Side chains at the interface of a nanobody and YwiB

A phenylalanine sits on one strand of the bacterial beta-barrel protein YwiB, our target, in a site that mixes methionines and other nonpolar residues with a histidine and several acids. The binder is a nanobody that meets this site mainly through its loops CDR1, CDR2 and CDR3.

Target sequence: MIKKKKVIISITDRHGIDGVSQSAEMTTVGTLSGSGDNYCLEYREQDEEMKNSVTTLRVENKRRVLVTRKGDYPTQLVIEKDRRHNCHYSTPAGEMIMGVFAREITSRMTPGGGELKMNFTIDFNSGMVSVNEMKITVREA

Starting nanobody: QLQLVESGGGLVQAGGSMRLSCAASRNIGYHVMGWHRQAPGKQRELVANILDTSAYYADSVKGRFTISRDNTKNTVYLQMNSLKVEDTAVYYCAATNILTGVKYWGQGTQVTVSS

Every structure and binding outcome here is a computer prediction, not a measurement. Numbering is sequential along each chain, not an antibody scheme. Target residues are labelled as such, and all others are the binder's. Each step modifies the best design so far and is compared with it, and only predicted gains are carried forward.

Step 1 is Val32Ala + Ser54Leu. Val32 in CDR1 rests on target Thr91, while Ser54 in CDR2 grazes target Ala93 and Glu95. Predicted binding seems weaker than for the starting design. Leu54 reaches target Ala93 and Met96, but Ala32 leaves target Thr91 and the nanobody shifts. The shift may cost more than the leucine adds.

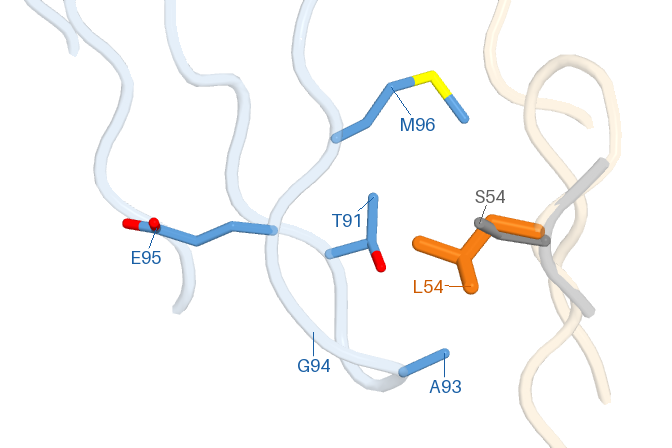
Ser54Leu beside target Ala93 and Met96, with the old side chain gray, the new one orange and target residues blue. The close-ups each come from a single predicted structure, whose polar contacts are dashed; the description keeps to bonds found in a majority of the models.

Step 2 is Tyr30Met + His31Tyr, in CDR1. Tyr30 hydrogen-bonds to target Asp13 and Asn132 and lies against target His15, Ile122 and Ser130; His31 skims target His15 and Gln22. The computed verdict is neutral, so the starting design stays. Met30 gives up those hydrogen bonds but reaches the phenylalanine, target Phe124, and Tyr31 bonds to target Gln22. Gains and losses plausibly cancel.

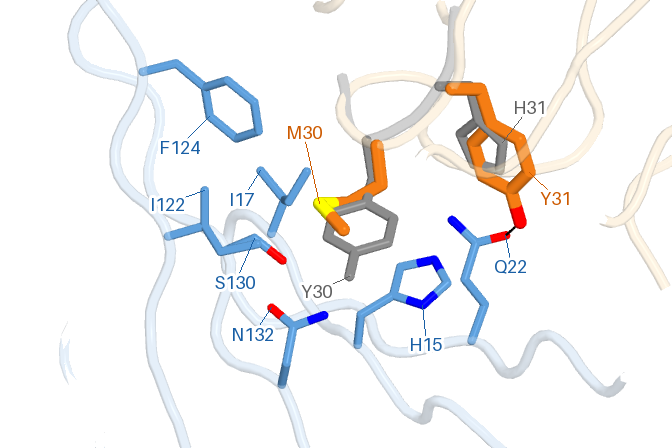
Tyr30Met + His31Tyr with target His15, Gln22 and Phe124.

Step 3 is Asn49Lys + Leu99Phe. Asn49 in CDR2 touches target Ala93, and Leu99 in CDR3 nestles against target Phe120 and Met134. With these in place, predicted binding is far weaker. No reliable arrangement of the complex emerges, so contacts cannot explain the loss. Either larger side chain might crowd the interface.

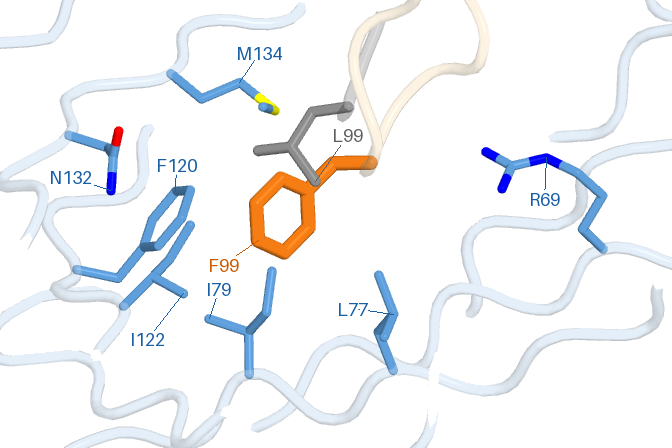
Leu99Phe with target Phe120, Ile122 and Met134.

Step 4 is Asp52Glu + Ile98Val + Leu99Gly + Gly101Lys. Asp52 in CDR2 hydrogen-bonds to target Asn125 and Ser126. In CDR3, Ile98 lies on target Tyr89 and Phe124, Leu99 meets target Phe120 and Met134, and Gly101 has no steady partner. The variant shows much poorer predicted binding. It cannot be placed with confidence, though trimming two neighbouring hydrophobic side chains is a plausible cause.

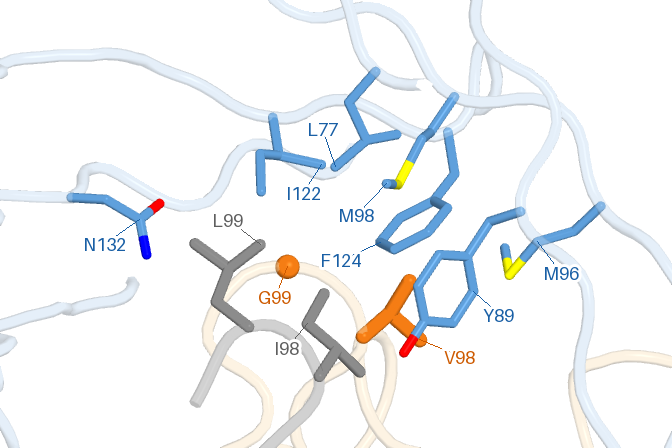
Ile98Val + Leu99Gly with target Tyr89, Ile122 and Phe124.

Step 5 is Arg26Asn + His31Tyr + Ser54Leu + Asn97His. Arg26 in CDR1 leans on target Gln22, His31 and Ser54 make only glancing contacts, and Asn97 in CDR3 hydrogen-bonds to target Asp13. Predicted binding strength seems higher, and this becomes the best design so far. Asn26 bonds to the backbone of target Ser21, Tyr31 bonds to target His15, and Leu54 covers target Met96. His97 keeps the bond to target Asp13 while also pressing against it and target Ala24. Larger side chains probably fill loosely occupied space, but no single change can be credited.

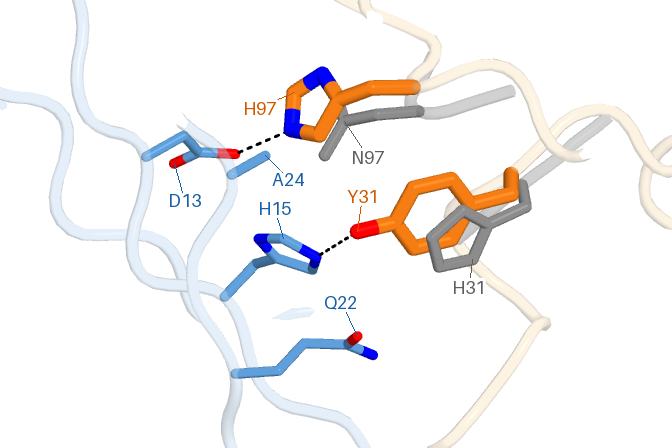
Asn97His + His31Tyr with target Asp13, His15, Gln22 and Ala24.

Step 6 is His97Leu + Tyr104Phe, in CDR3. His97 bonds to target Asp13, and Tyr104 brushes target Ser23 and Ala24. The prediction comes back as a loss. Phe104 settles on target Ala24, and Leu97 makes only a backbone hydrogen bond to target Arg69. A leucine side chain cannot donate a hydrogen bond, which likely leaves target Asp13 less well partnered.

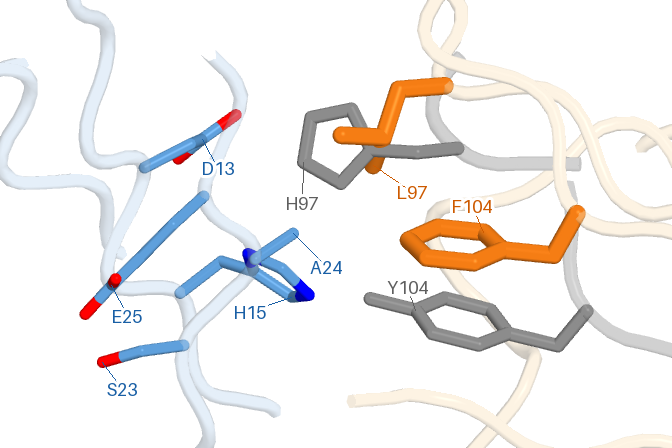
His97Leu + Tyr104Phe with target Asp13, Ser23 and Ala24.

Step 7 is Tyr31Phe + Lys103Leu. Tyr31 bonds to target His15, and Lys103 in CDR3 forms salt bridges with target Asp47 and Glu49. With both changes made, binding is expected to be far weaker. There is no trustworthy structure to inspect. Losing the hydroxyl, or the positive charge facing an acidic loop, could account for the result.

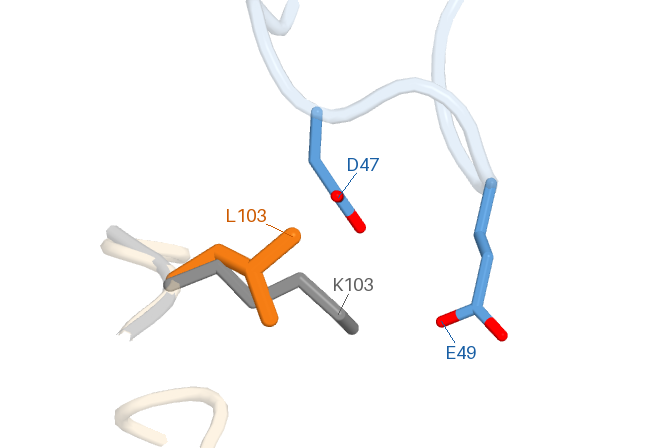
Lys103Leu laid onto the earlier design's pose, beside target Asp47 and Glu49.

Step 8 is Leu54Val + Tyr56Leu, in CDR2. Leu54 covers target Met96, and Tyr56 lies over target Pro92 and Ala93. This variant shows much poorer binding in the model. Val54 hardly reaches target Met96, Leu56 moves to target Gly94, Glu95 and Met96, and Leu51 loses target Tyr89. The smaller side chains seem to fit this loop and the adjoining strand less well.

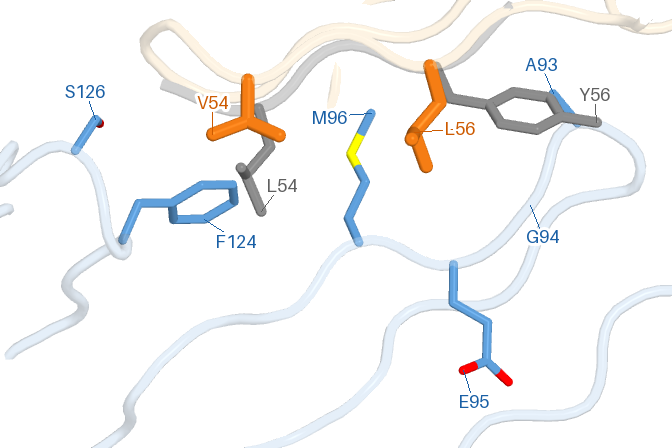
Leu54Val + Tyr56Leu near target Ala93 and Met96, with the old binder laid onto the new pose.

Step 9 is Tyr30Ser + Asp52Ser + His97Arg + Val102Asn. Tyr30 lies among target His15, Ile122 and Phe124, Asp52 bonds to target Asn125 and Ser126, His97 bonds to target Asp13, and Val102 in CDR3 touches target Met26. Computed binding strength seems lower. Arg97 forms a salt bridge with target Asp13 and Asn102 bonds to the backbone of target Glu25, but Ser30 makes little contact and Ser52 lacks the aspartate's hydrogen bonds. The new polar contacts apparently do not repay what the serines give up.

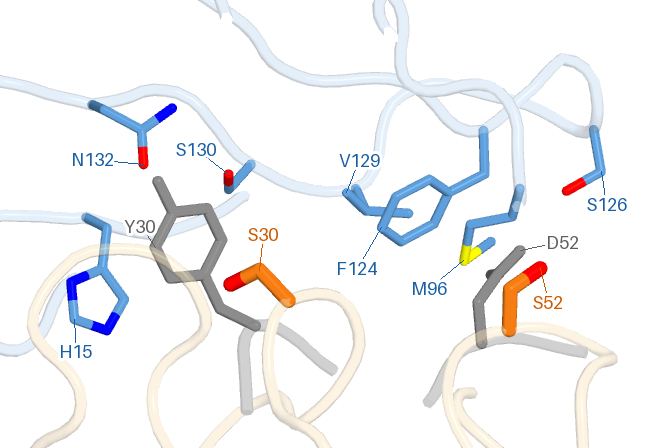
Tyr30Ser + Asp52Ser with target His15, Phe124 and Ser126.

Step 10 is Asn26Arg + Tyr30Met. Asn26 bonds to the backbone of target Ser21, and Tyr30 bonds to target Asn132 while lying on target Ile122 and Phe124. The computed verdict is a gain, and both changes are kept. Arg26 rests on target Gln22, and Met30 retains the nonpolar contacts. Both hydrogen bonds disappear, so the contacts do not readily explain the gain; flexible methionine may simply fit better. This design differs from the neutral variant of step 2 only by Ser54Leu + Asn97His, which suggests that pair helps.

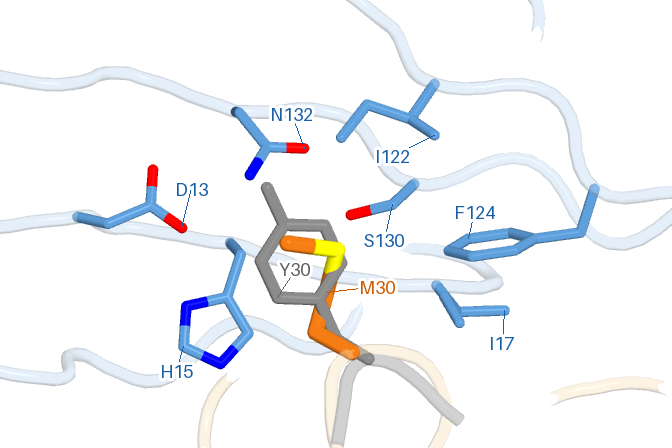
Tyr30Met with target His15, Ile122, Phe124 and Asn132.

Step 11 is Arg26His + Leu54His + Tyr56Ile + Val102Met. Arg26 touches target Gln22, Leu54 spans target Gly94 to Met96, Tyr56 covers target Pro92 and Ala93, and Val102 meets target Met26. With these in place, modelled binding is far weaker. The nanobody shifts: His26 moves to target Ala24, His54 and Ile56 share target Met96, and Met102 extends to target Thr28. Unchanged Met30 loses target Phe124, so the damage may spread beyond the altered positions.

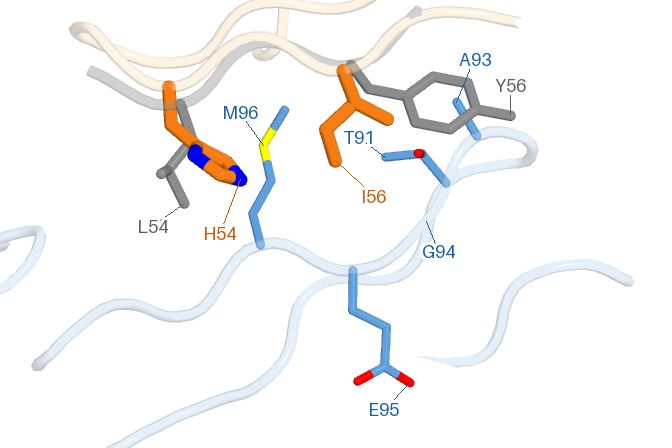
Tyr56Ile + Leu54His near target Ala93 and Met96, with the old binder laid onto the new pose.

Step 12 is Gly29Ala + Thr100Val. Gly29 in CDR1 only skims target Ile17, Phe124 and Met128, and Thr100 in CDR3 sits loosely near target Ala24 and Met26, among others. The variant shows better predicted binding and becomes the best design so far. Ala29 now presses on target Phe124 and Met128, Val100 lies along target Ala24 to Met26, and framework Asn71 meets target Met128. Each change supplies a methyl group, which probably closes small gaps against nonpolar surface.

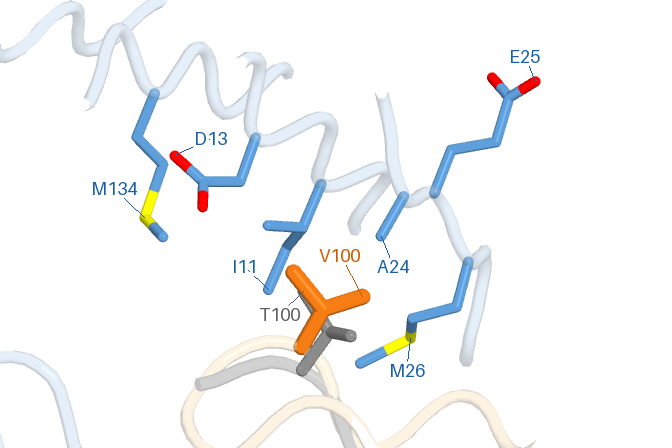
Thr100Val with target Ala24, Glu25 and Met26.

Step 13 is Tyr31Phe + Leu51Ile + Thr96Glu + His97Asn. Tyr31 and His97 bond to target His15 and Asp13 respectively, Leu51 in CDR2 touches target Tyr89 and Met96, and Thr96 in CDR3 grazes target Asp47 and Glu49. Predicted binding strength seems far lower. The nanobody moves, Phe31 and Asn97 lack steady partners, Ile51 loses target Tyr89, and Glu96 lands near target Glu45. Charge repulsion likely compounds the lost hydrogen bonds.

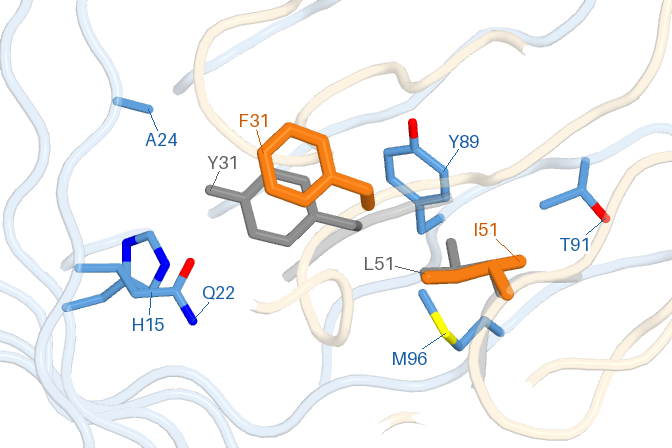
Leu51Ile + Tyr31Phe with target His15, Gln22, Tyr89 and Met96.

Step 14 is Arg26Tyr + Asp52Tyr. Arg26 leans on target Gln22, while Asp52 bonds to the backbone of target Asn125 and Ser126 and to that serine's side chain. The prediction is a loss. Tyr26 adds target Val20, and Tyr52 lies on target Met96, Phe124 and Met128 without those hydrogen bonds. Aromatic bulk seems a poor substitute for a short carboxylate matched to this loop.

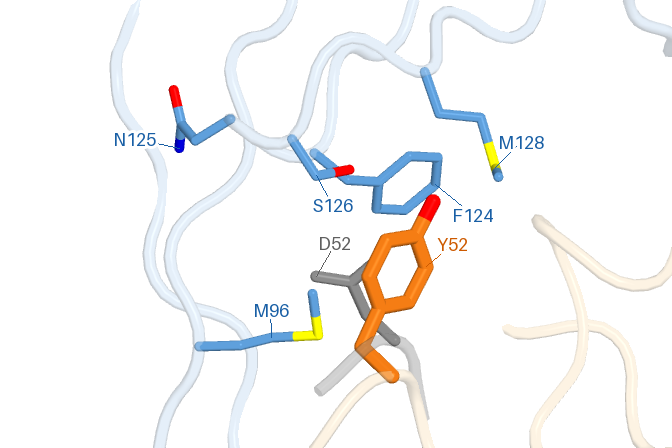
Asp52Tyr with target Phe124, Asn125, Ser126 and Met128.

Step 15 is Tyr31Trp + Leu51Ile + Leu99Tyr + Lys103Tyr. Tyr31 bonds to target His15, Leu51 touches target Tyr89 and Met96, Leu99 meets target Phe120 and Met134, and Lys103 pairs with target Asp47 and Glu49. With these changes, binding is expected to be far weaker. No dependable placement is found, so the cause is uncertain, though crowding by larger rings and the missing positive charge are candidates.

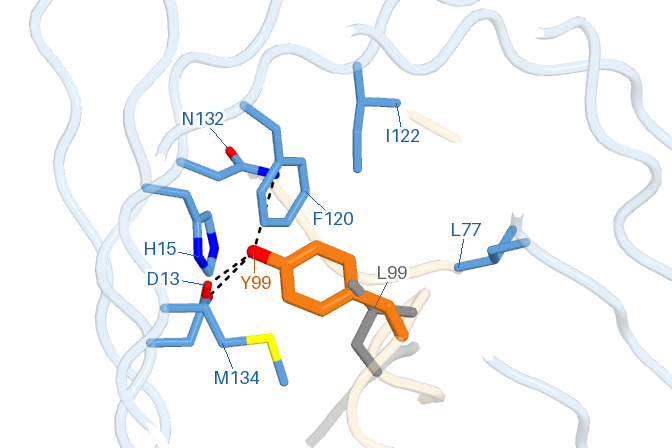
Leu99Tyr with target Leu77, Phe120 and Met134.

Step 16 is Met30Tyr + Leu54Ser + His97Asn + Val100Thr. Met30 lies among target His15, Ile122 and Phe124, Leu54 spans target Gly94 to Met96, His97 bonds to target Asp13, and Val100 follows target Ala24 to Met26. The variant shows much poorer computed binding. In a shifted complex, Tyr30, Asn97 and Thr100 all make hydrogen bonds, yet Tyr30 misses target Phe124, Ser54 scarcely reaches the target and Tyr31 loses target His15. Close packing may matter more here than those bonds.

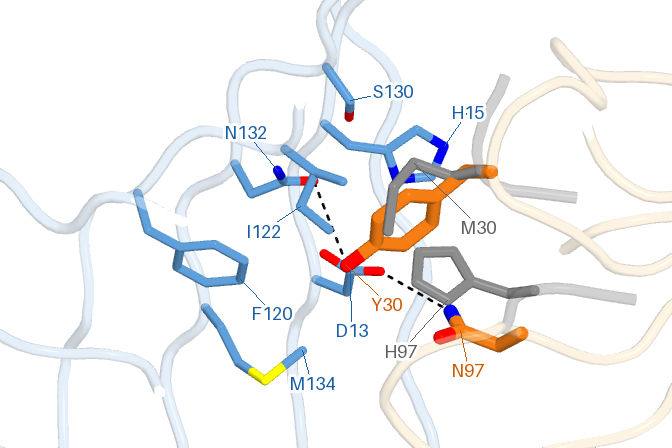
Met30Tyr + His97Asn with target Asp13, His15 and Asn132.

Step 17 is Ala29Gly + Met30Leu. Ala29 touches target Phe124 and Met128, and Met30 reaches target His15, Ile122, Phe124, Ser130 and Asn132. Modelled binding strength seems lower. Gly29 makes only faint contact, and Leu30 keeps just target His15 and Phe124. The lost methyl group and leucine's shorter, branched shape probably leave this patch underfilled.

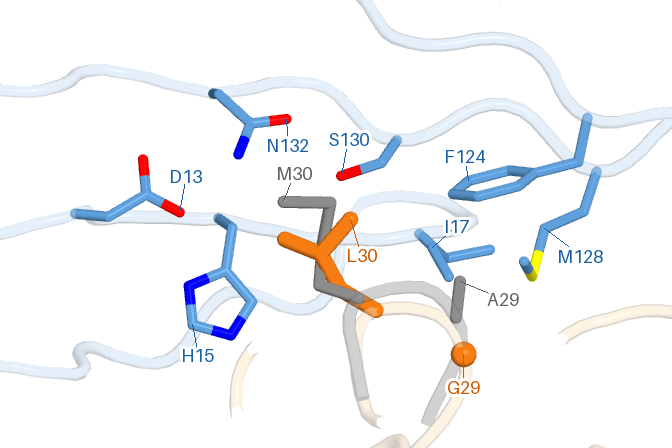
Met30Leu + Ala29Gly with target His15, Phe124 and Met128.

Step 18 is Ile98Gln + Gly101Lys. Ile98 sits against target Tyr89, Met98 and Phe124, with backbone hydrogen bonds to target Arg69 and Tyr89; Gly101 brushes target Glu45 and Asp47. The computed verdict is a large loss. Gln98 retains only target Tyr89. Lys101 touches target Met50 and bonds to target Tyr89, but lies near the positive target Arg69. A polar group on a hydrophobic patch and charge repulsion may both contribute.

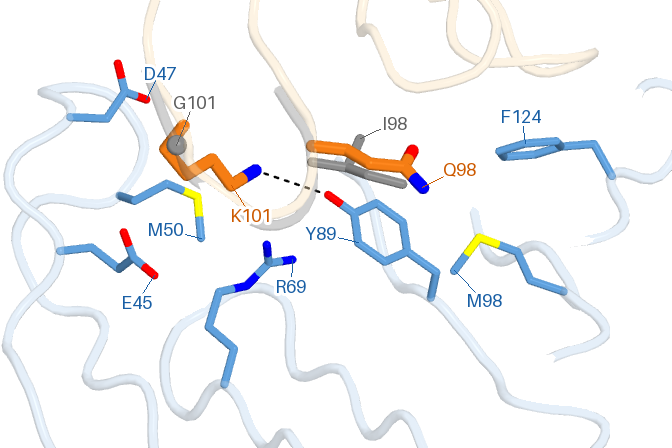
Ile98Gln + Gly101Lys with target Arg69, Tyr89, Met98 and Phe124.

The best design overall comes from step 12 and differs from the start by Gly29Ala + Tyr30Met + His31Tyr + Ser54Leu + Asn97His + Thr100Val. It is predicted to bind far better than the start, with a confidently modelled interface.

Final sequence: QLQLVESGGGLVQAGGSMRLSCAASRNIAMYVMGWHRQAPGKQRELVANILDTLAYYADSVKGRFTISRDNTKNTVYLQMNSLKVEDTAVYYCAATHILVGVKYWGQGTQVTVSS

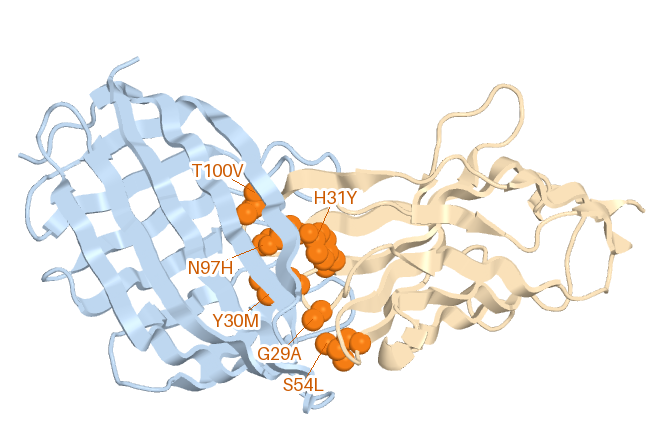
The whole final complex, with the target pale blue, the binder pale orange and side chains that differ from the start as orange spheres.

What does this target want? Changes always come in groups here, so preferences at single positions are inferences. The predictions favor close nonpolar packing around target Phe124 from Ala29, Met30 and Ile98. They also favor aliphatic side chains elsewhere: Leu99 against target Phe120 and Met134, Val100 along target Ala24 to Met26, and Leu51 and Leu54 on target Met96, with the Tyr56 ring nearby on target Pro92.

The favored polar residues each have a matched partner: Tyr31 for target His15, His97 for target Asp13, the short acidic Asp52 for target Asn125 and Ser126, and positive Lys103 for target Asp47 and Glu49. The predictions disfavor variants with smaller side chains at binder positions 29, 30, 54, 56 or 98, a ring or glycine at 99, or no charge at 52 or 103. They also argue against placing like charges together, as with an acid at binder position 96 or a lysine at 101.